# Designing a minibinder for a TIGR04076 family protein

The target is a TIGR04076 family protein from the Terrabacteria group.

Target sequence: MRQVKITVLKKHFYADLADAYLTEGKAVGPCPLLEEGDTFTYEGGAEMPPGFCPWAWIDIYRGVSALSAGATYTPWNNRDGMQILCCTDGIRPVIFAIEAIKEKEY

Starting binder sequence: SPYRAARRLQKIRDFADFILATVEARPNASDAERAEVERQARELLQRAQANAEDEDVIFEVIQQMPRLHHDFMERNQ

Folding the sequences together gives this model.
């Protein structure tokens, strides 16, 4: 089992979709919980890293768990040991990189 | 917000369904263990449904569902 680094790569906000489909329109703004460049470490045990978003966690946990267990995604991804995921907010999605980290030998 | 609560419950329902599918796909687990894990997943979902506007309860359910899955997988590879 490997630790997994989670990085917030991008925040998107589709103001036009917000105005078209949300009661509060574009005033909702982009995700208020995470910032681009934020990093978190999954250390196993199905434990959400401290400070991570619980809603994104339930969206990406299966991918994080699979990567921790050695899942690979080439040739779709250009290298092994990583995956690109997002939360499921269609108006203001947050894009994550998850990367397997080399464990200490034991 | 009732709109956010409904959307959050759908995520929790989807995870509960994932746990049920995981349990069904593991032939080495005993019938008793399968039934107990299924009961716990359904209880967590029911707790979220009953407390949809209580963020503390919802966050606890969101934390507990991956733990339930993880613990089952550790026992039943």
């Amino acid at each position: 089992m490997r630790q997994v680094k989670i990085t917030v790569l991008k925040k998107h906000f589709y103001a036009d979709l917000a105005d078209a489909y949300l009661t509060e329109g574009k005033a909702v703004g982009p995700c208020p919980l995470l910032e681009e460049g934020d990093t978190f470490t999954y250390e196993g045990g199905a434990e959400m890293p401290p400070g991570f978003c619980p809603w994104a966690w339930i969206d990406i946990y299966r991918g994080v768990s699979a990567l921790s267990a050695g899942a690979t995604y080439t040739p779709w991804n250009n290298r092994d040991g990583m995956q690109i995921l997002c939360c499921t907010d269609g108006i203001r999605p947050v894009i994550f990189a998850i990367e397997a980290i080399k464990e200490k030998e034991y | 917000s009732p709109y956010r609560a409904a959307r959050r419950l759908q995520k929790i329902r989807d995870f509960a369904d994932f746990i049920l599918a995981t349990v069904e796909a593991r032939p080495n687990a005993s019938d008793a263990e399968r039934a107990e894990v299924e009961r716990q997943a359904r209880e967590l979902l029911q707790r979220a449904q009953a407390n949809a506007e209580d963020e503390d309860v919802i966050f606890e359910v969101i934390q507990q569902m991956p733990r339930l899955h993880h613990d089952f997988m550790e026992r039943n590879q």

Every structure and binding outcome here is computed rather than measured.

## I62M

The starting design is the first template. Its I62, in helix 3, rests against target P54, W55 and I58. Is binding gained or reduced with I62M?

Prediction: Neither; it is about unchanged, and the template stays.

Methionine reaches the same residues, suggesting that this hydrophobic patch tolerates more than one aliphatic shape.

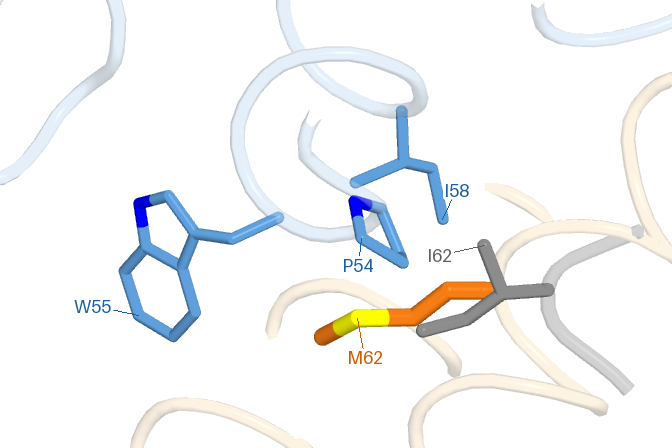
I62M beside target P54, W55 and I58, with the old side chain gray, the new one orange and the target's residues blue. Throughout, dashed lines are the polar contacts of just the one model drawn; the text counts only contacts that most of the models share.

## I58L

The binder's own I58, also in helix 3, lies against target W55. How should the I58L variant rank against the template in binding?

Prediction: Above it, so this becomes the template.

Leucine keeps the same partner, leaving the gain unexplained by contacts. Its greater preference for helices may contribute.

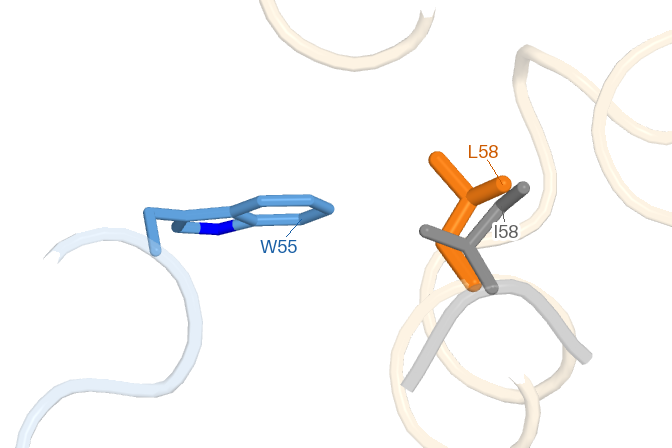
I58L beside target W55.

## R8N/F59A

Binder R8, in helix 1, touches target W55, while binder F59, in helix 3, touches target P54. True or false: R8N/F59A and the template bind about equally?

Prediction: False; the variant binds better, and both replacements carry forward.

The smaller side chains retain those partners. Less bulk may let the helices settle more comfortably, though neither replacement can be credited separately.

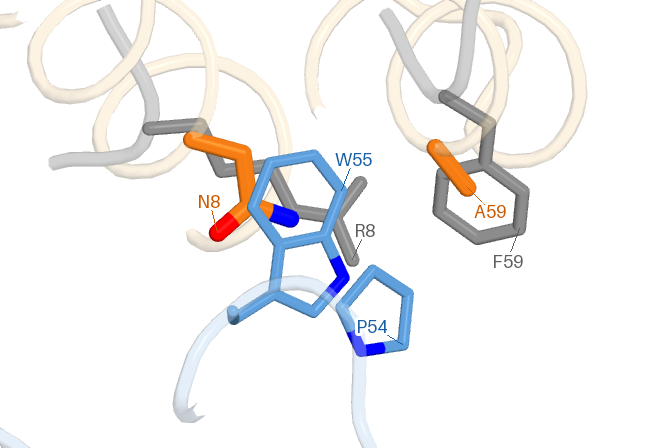
R8N/F59A with target P54 and W55.

## N8L/P66N/H70F

Binder N8 meets target W55. In helix 3, P66 meets target I58 and Y61, and H70 lies on the target's loop at G45 and A46. Which way does binding move with N8L/P66N/H70F?

Prediction: Sharply downward; the template stays.

The variant has no reliable placement on the target. With three contact sites altered together, the cause is unresolved.

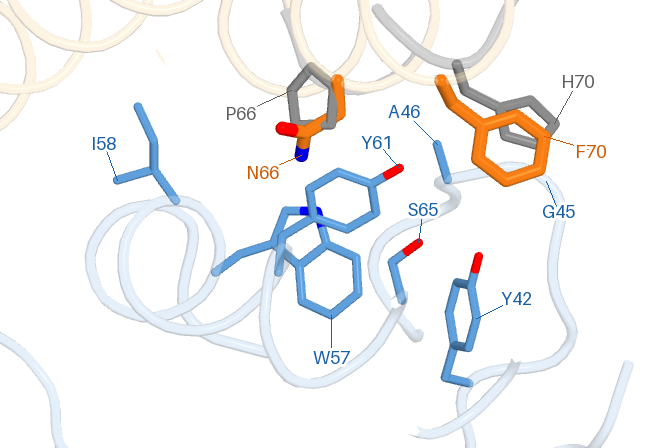
P66N and H70F near target G45, A46, I58 and Y61.

## E55N/L58I

In helix 3, binder E55 grazes target W55, and binder L58 rests on it. Is binding preserved, improved or reduced following E55N/L58I?

Prediction: Preserved, and the template is kept.

Binder N55, I58 and A59 all touch the tryptophan, while binder Y3 loses target T23 and E24. The added packing might offset the return to isoleucine.

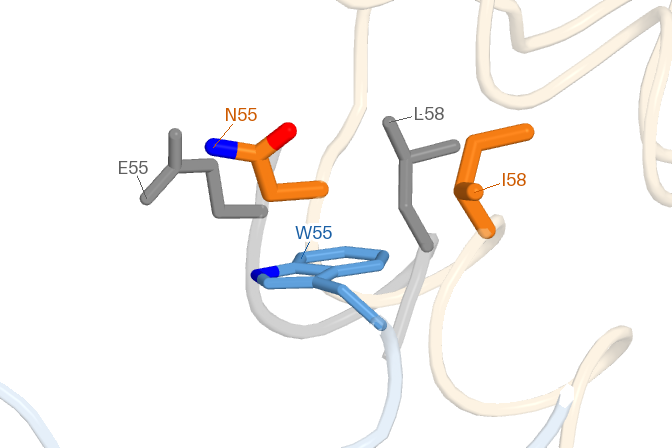
E55N/L58I around target W55.

## S1D/Y3W

Binder S1, in the terminal loop, hydrogen-bonds to target E24. Binder Y3, in helix 1, packs against target T23 and E24. What affinity change is expected for S1D/Y3W?

Prediction: A decrease, so neither replacement is kept.

Aspartate finds no stable partner, and tryptophan only brushes target Y21 and T23. Repulsion from target E24 or a poorly fitting larger ring could be responsible.

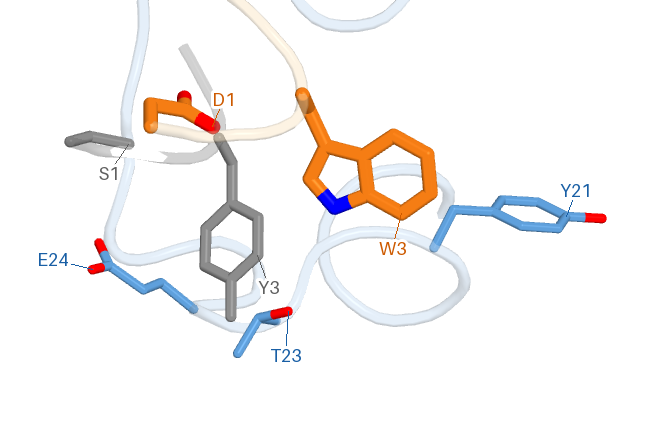
S1D/Y3W near target Y21, T23 and E24.

## K11A/F15Y/P66K

Binder K11, in helix 1, forms a salt bridge with target D59, hydrogen-bonds to target T88 and the W55 backbone, and touches target I58. Binder F15 and P66 both meet target I58 and Y61. Does K11A/F15Y/P66K gain or lose binding?

Prediction: It loses a great deal; the template stays.

No dependable binding arrangement emerges. Alanine cannot supply lysine's polar interactions, but either accompanying replacement could also be harmful.

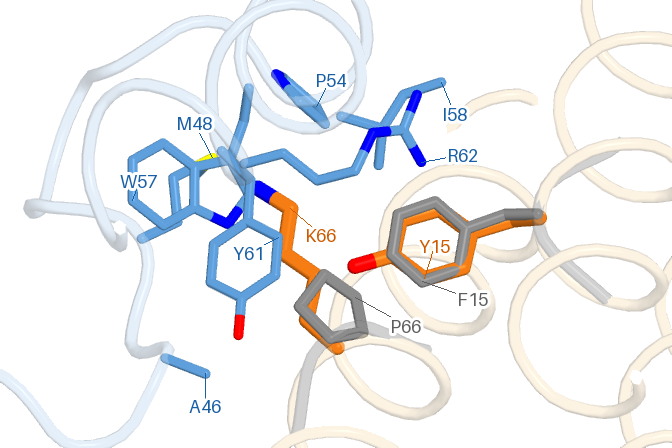
F15Y and P66K near target I58, Y61 and R62, with the variant overlaid on the template's pose.

## R7H/Q63V/E74F

Binder R7, in helix 1, pairs with target D89 while sitting near the like-charged target R92. In helix 3, Q63 touches target M48 and E74 has no lasting partner. Where should R7H/Q63V/E74F rank in binding?

Prediction: Far below the template, which is retained.

The binder's position becomes uncertain. Histidine is shorter than arginine and mostly neutral, so a lost salt bridge is one possible cause.

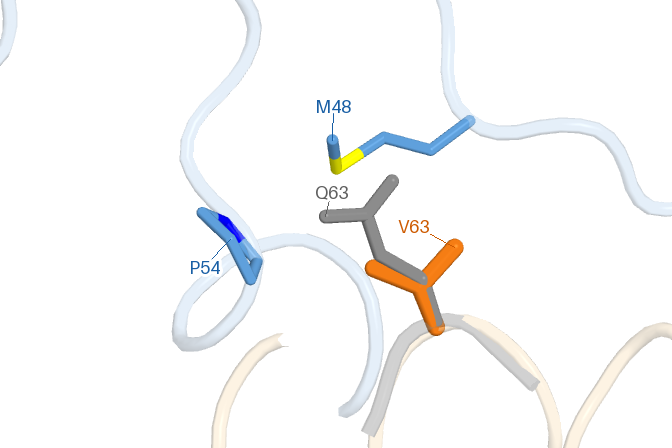
Q63V beside target M48 and P54.

## A59I/H69K

In helix 3, binder A59 contacts target P54, and binder H69 skims target Y61. True or false: A59I/H69K binds about as well as the template?

Prediction: False; it binds worse and is set aside.

Isoleucine adds contact with target W55, but binder I12 loses that tryptophan, and K69 has no steady partner. Bulk at position 59 may disturb neighboring packing, although H69K could share the blame.

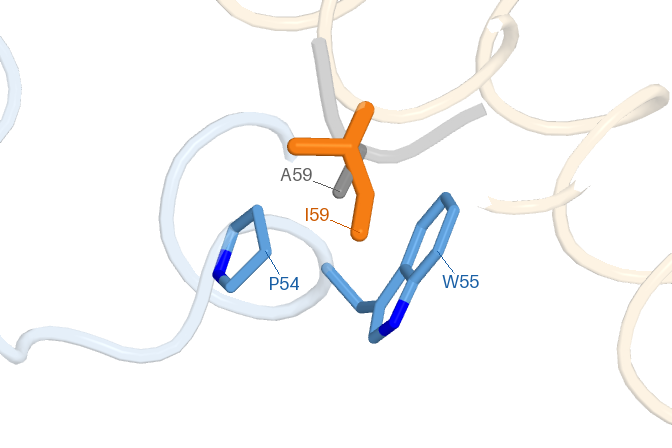
A59I beside target P54 and W55.

## F15N

Binder F15, in helix 1, sets its ring against target I58 and Y61. In which direction does binding change with F15N?

Prediction: Strongly upward, making this the template.

Asparagine keeps target I58 and gives up Y61. One inference is that the ring crowds this spot: in the new template, binder H69 hydrogen-bonds to target Y61, and binder P66 also reaches target W57.

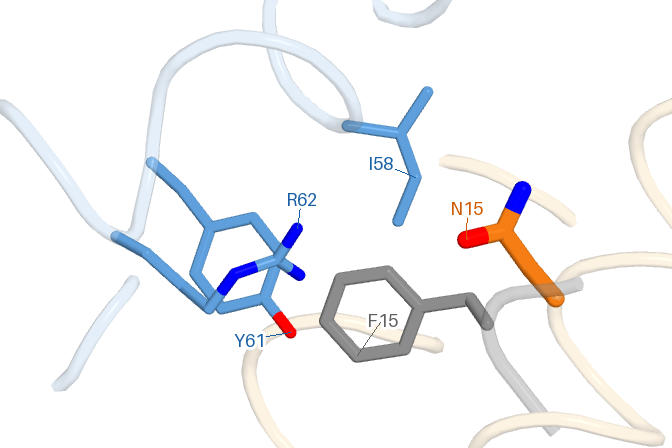
F15N near target I58, Y61 and R62.

## S1A/R67T/H69N

Binder S1 and H69 hydrogen-bond to target E24 and Y61, respectively. Binder R67, in helix 3, forms a salt bridge with target E47. Does S1A/R67T/H69N preserve, improve or reduce binding?

Prediction: Binding is greatly reduced; the template stays.

N69 keeps the bond to the tyrosine, but T67 only grazes target G45, A46 and E47, and binder A1 and Y3 are out of contact with target E24. Weaker attachment at these two acidic sites probably contributes.

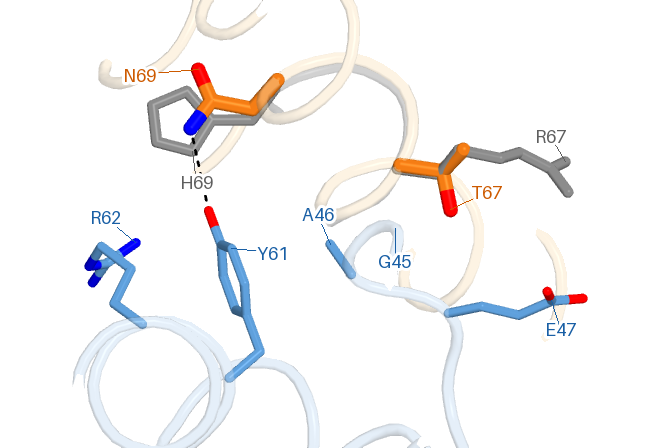
R67T and H69N near target G45, A46, E47 and Y61.

## P27E/M65L/R67K

Binder P27 sits in a loop without steady target contact. In helix 3, M65 brushes target I58 and R67 pairs with target E47. What should P27E/M65L/R67K do to affinity?

Prediction: Increase it, and all three replacements join the template.

Lysine keeps the salt bridge and adds packing against target E47, while E27 and L65 engage the target no more than before. That closer fit could explain the gain, but it is not isolated.

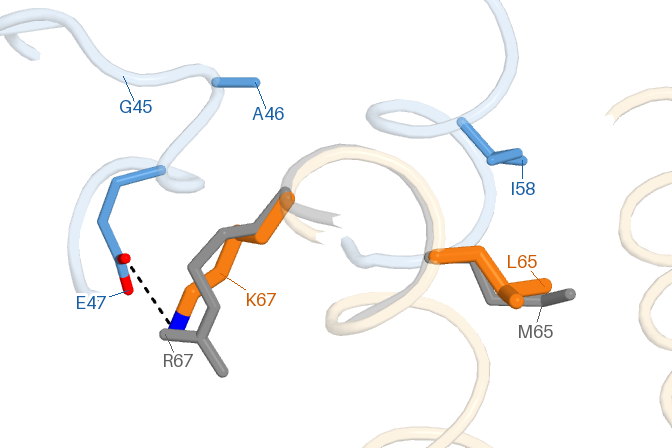
M65L and R67K near target E47 and I58.

## P66K

Binder P66 nestles against W57, I58 and Y61 in a target helix. Is binding gained or reduced with P66K alone?

Prediction: Greatly reduced, so proline stays.

The complex has no trustworthy geometry. A long, charged side chain probably suits this hydrophobic site poorly, and proline's effect on the backbone may also matter. This replacement could suffice to explain the K11A/F15Y/P66K result.

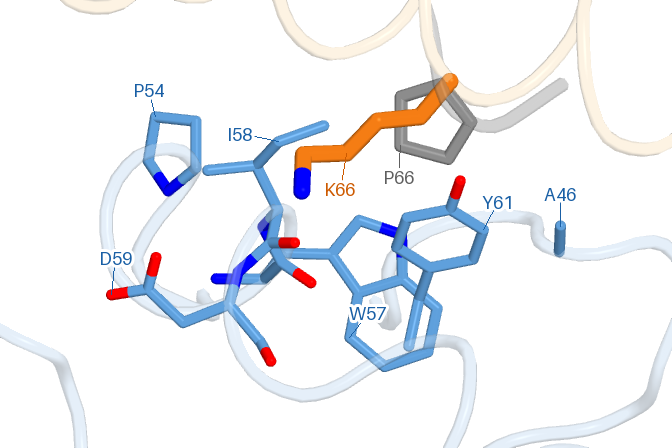
P66K near target W57, I58 and Y61, with the variant overlaid on the template's pose.

## I12M

Binder I12, in helix 1, packs against target W55. How should I12M rank against the template in binding?

Prediction: Far below it; isoleucine stays.

Methionine makes only glancing contact, and binder K11 also stops packing on the tryptophan. Isoleucine's compact, branched shape seems to matter beyond hydrophobicity alone.

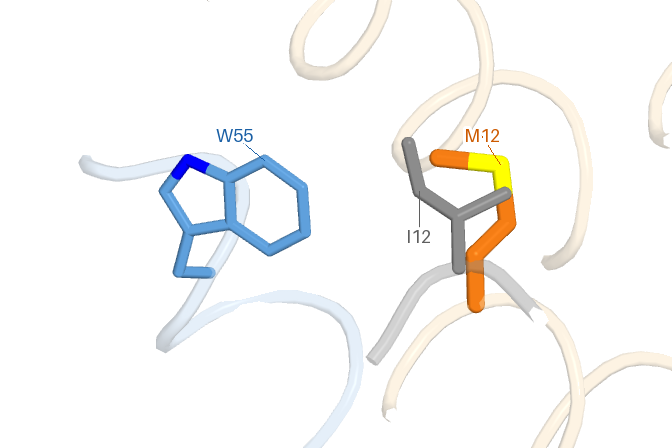
I12M beside target W55.

## N8S/I12D/P66D

Binder N8 and I12 both touch target W55, while binder P66 meets target W57, I58 and Y61. True or false: N8S/I12D/P66D and the template bind about equally?

Prediction: False; the variant binds far worse and is dropped.

It cannot be placed on the target with confidence. Burying aspartate against either hydrophobic surface is likely costly, and serine's effect cannot be separated.

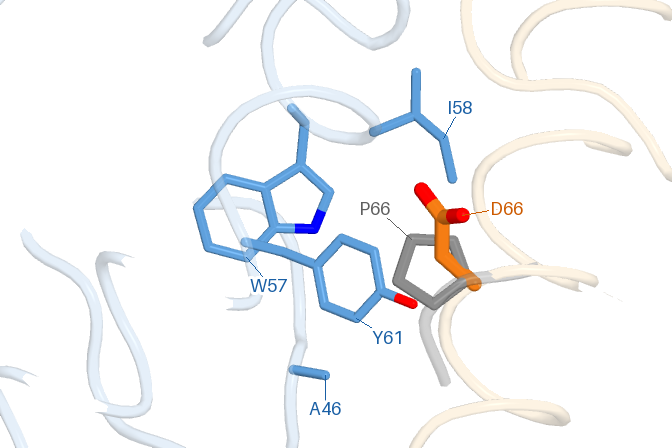
P66D near target W57, I58 and Y61, with the variant overlaid on the template's pose.

## F18L/I62V/Q63I

Binder F18, in helix 1, leans on target R62. Binder I62 contacts target P54, W55 and I58, and binder Q63 contacts target M48. Which way does binding go with F18L/I62V/Q63I?

Prediction: Upward, and the variant becomes the template.

L18 has no lasting contact, V62 keeps isoleucine's partners, and I63 spans target M48 and P54. Binder A59 also regains target P54. Better nonpolar packing around that proline is a plausible reason, though the replacements share the credit.

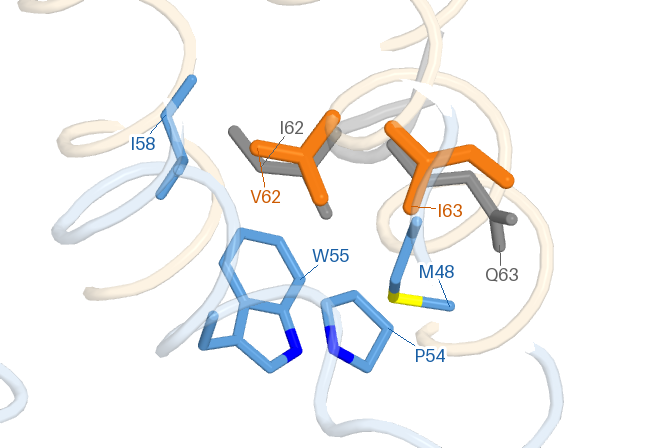
I62V and Q63I with target M48, P54, W55 and I58.

## P66A

Binder P66 still sits against target W57, I58 and Y61. Is binding preserved, improved or reduced following P66A?

Prediction: Greatly reduced; the template stands.

Alanine only skims those residues. Since a small neutral side chain fares badly, as lysine does, the site appears to depend on proline's ring shape or backbone geometry.

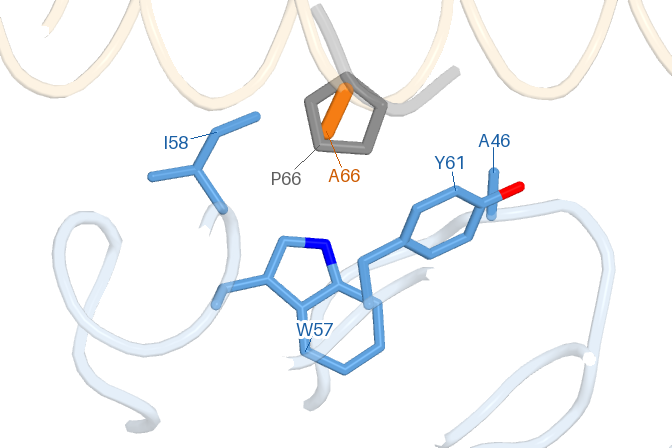
P66A near target W57, I58 and Y61.

## What the predictions favor

The best design overall is the F18L/I62V/Q63I variant, predicted to bind far better than the starting design, with a confidently modelled interface.

Final binder sequence: SPYRAARNLQKIRDNADLILATVEARENASDAERAEVERQARELLQRAQANAEDEDVLAEVVIQLPKLHHDFMERNQ

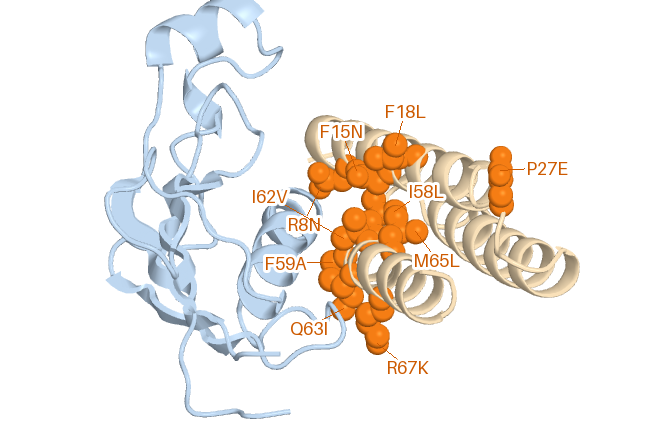
The final complex, with the target pale blue, the binder pale orange and side chains that differ from the start as orange spheres.

The predictions favor compact, closely fitted side chains against the target's helical surface. Single replacements give the clearest evidence: binder I12 and L58 suit target W55, binder P66 suits target W57, I58 and Y61, and asparagine is much preferred to phenylalanine at binder position 15. Grouped replacements support a modestly sized N8, a small A59, and aliphatic V62 and I63 around target M48, P54 and W55.

Around this core, the favored designs keep positive side chains facing acidic ones: binder K11 with target D59, R7 with target D89, and K67 with target E47. Binder Y3, H69 and H70 add contacts with target T23/E24, Y61 and G45/A46, respectively. These roles are less certain, because these positions change only alongside others.

The predictions argue most clearly against replacing binder P66 or I12, or restoring phenylalanine at position 15. More tentatively, they discourage bulk at position 59, charges on the hydrophobic patches, and giving up the salt bridges.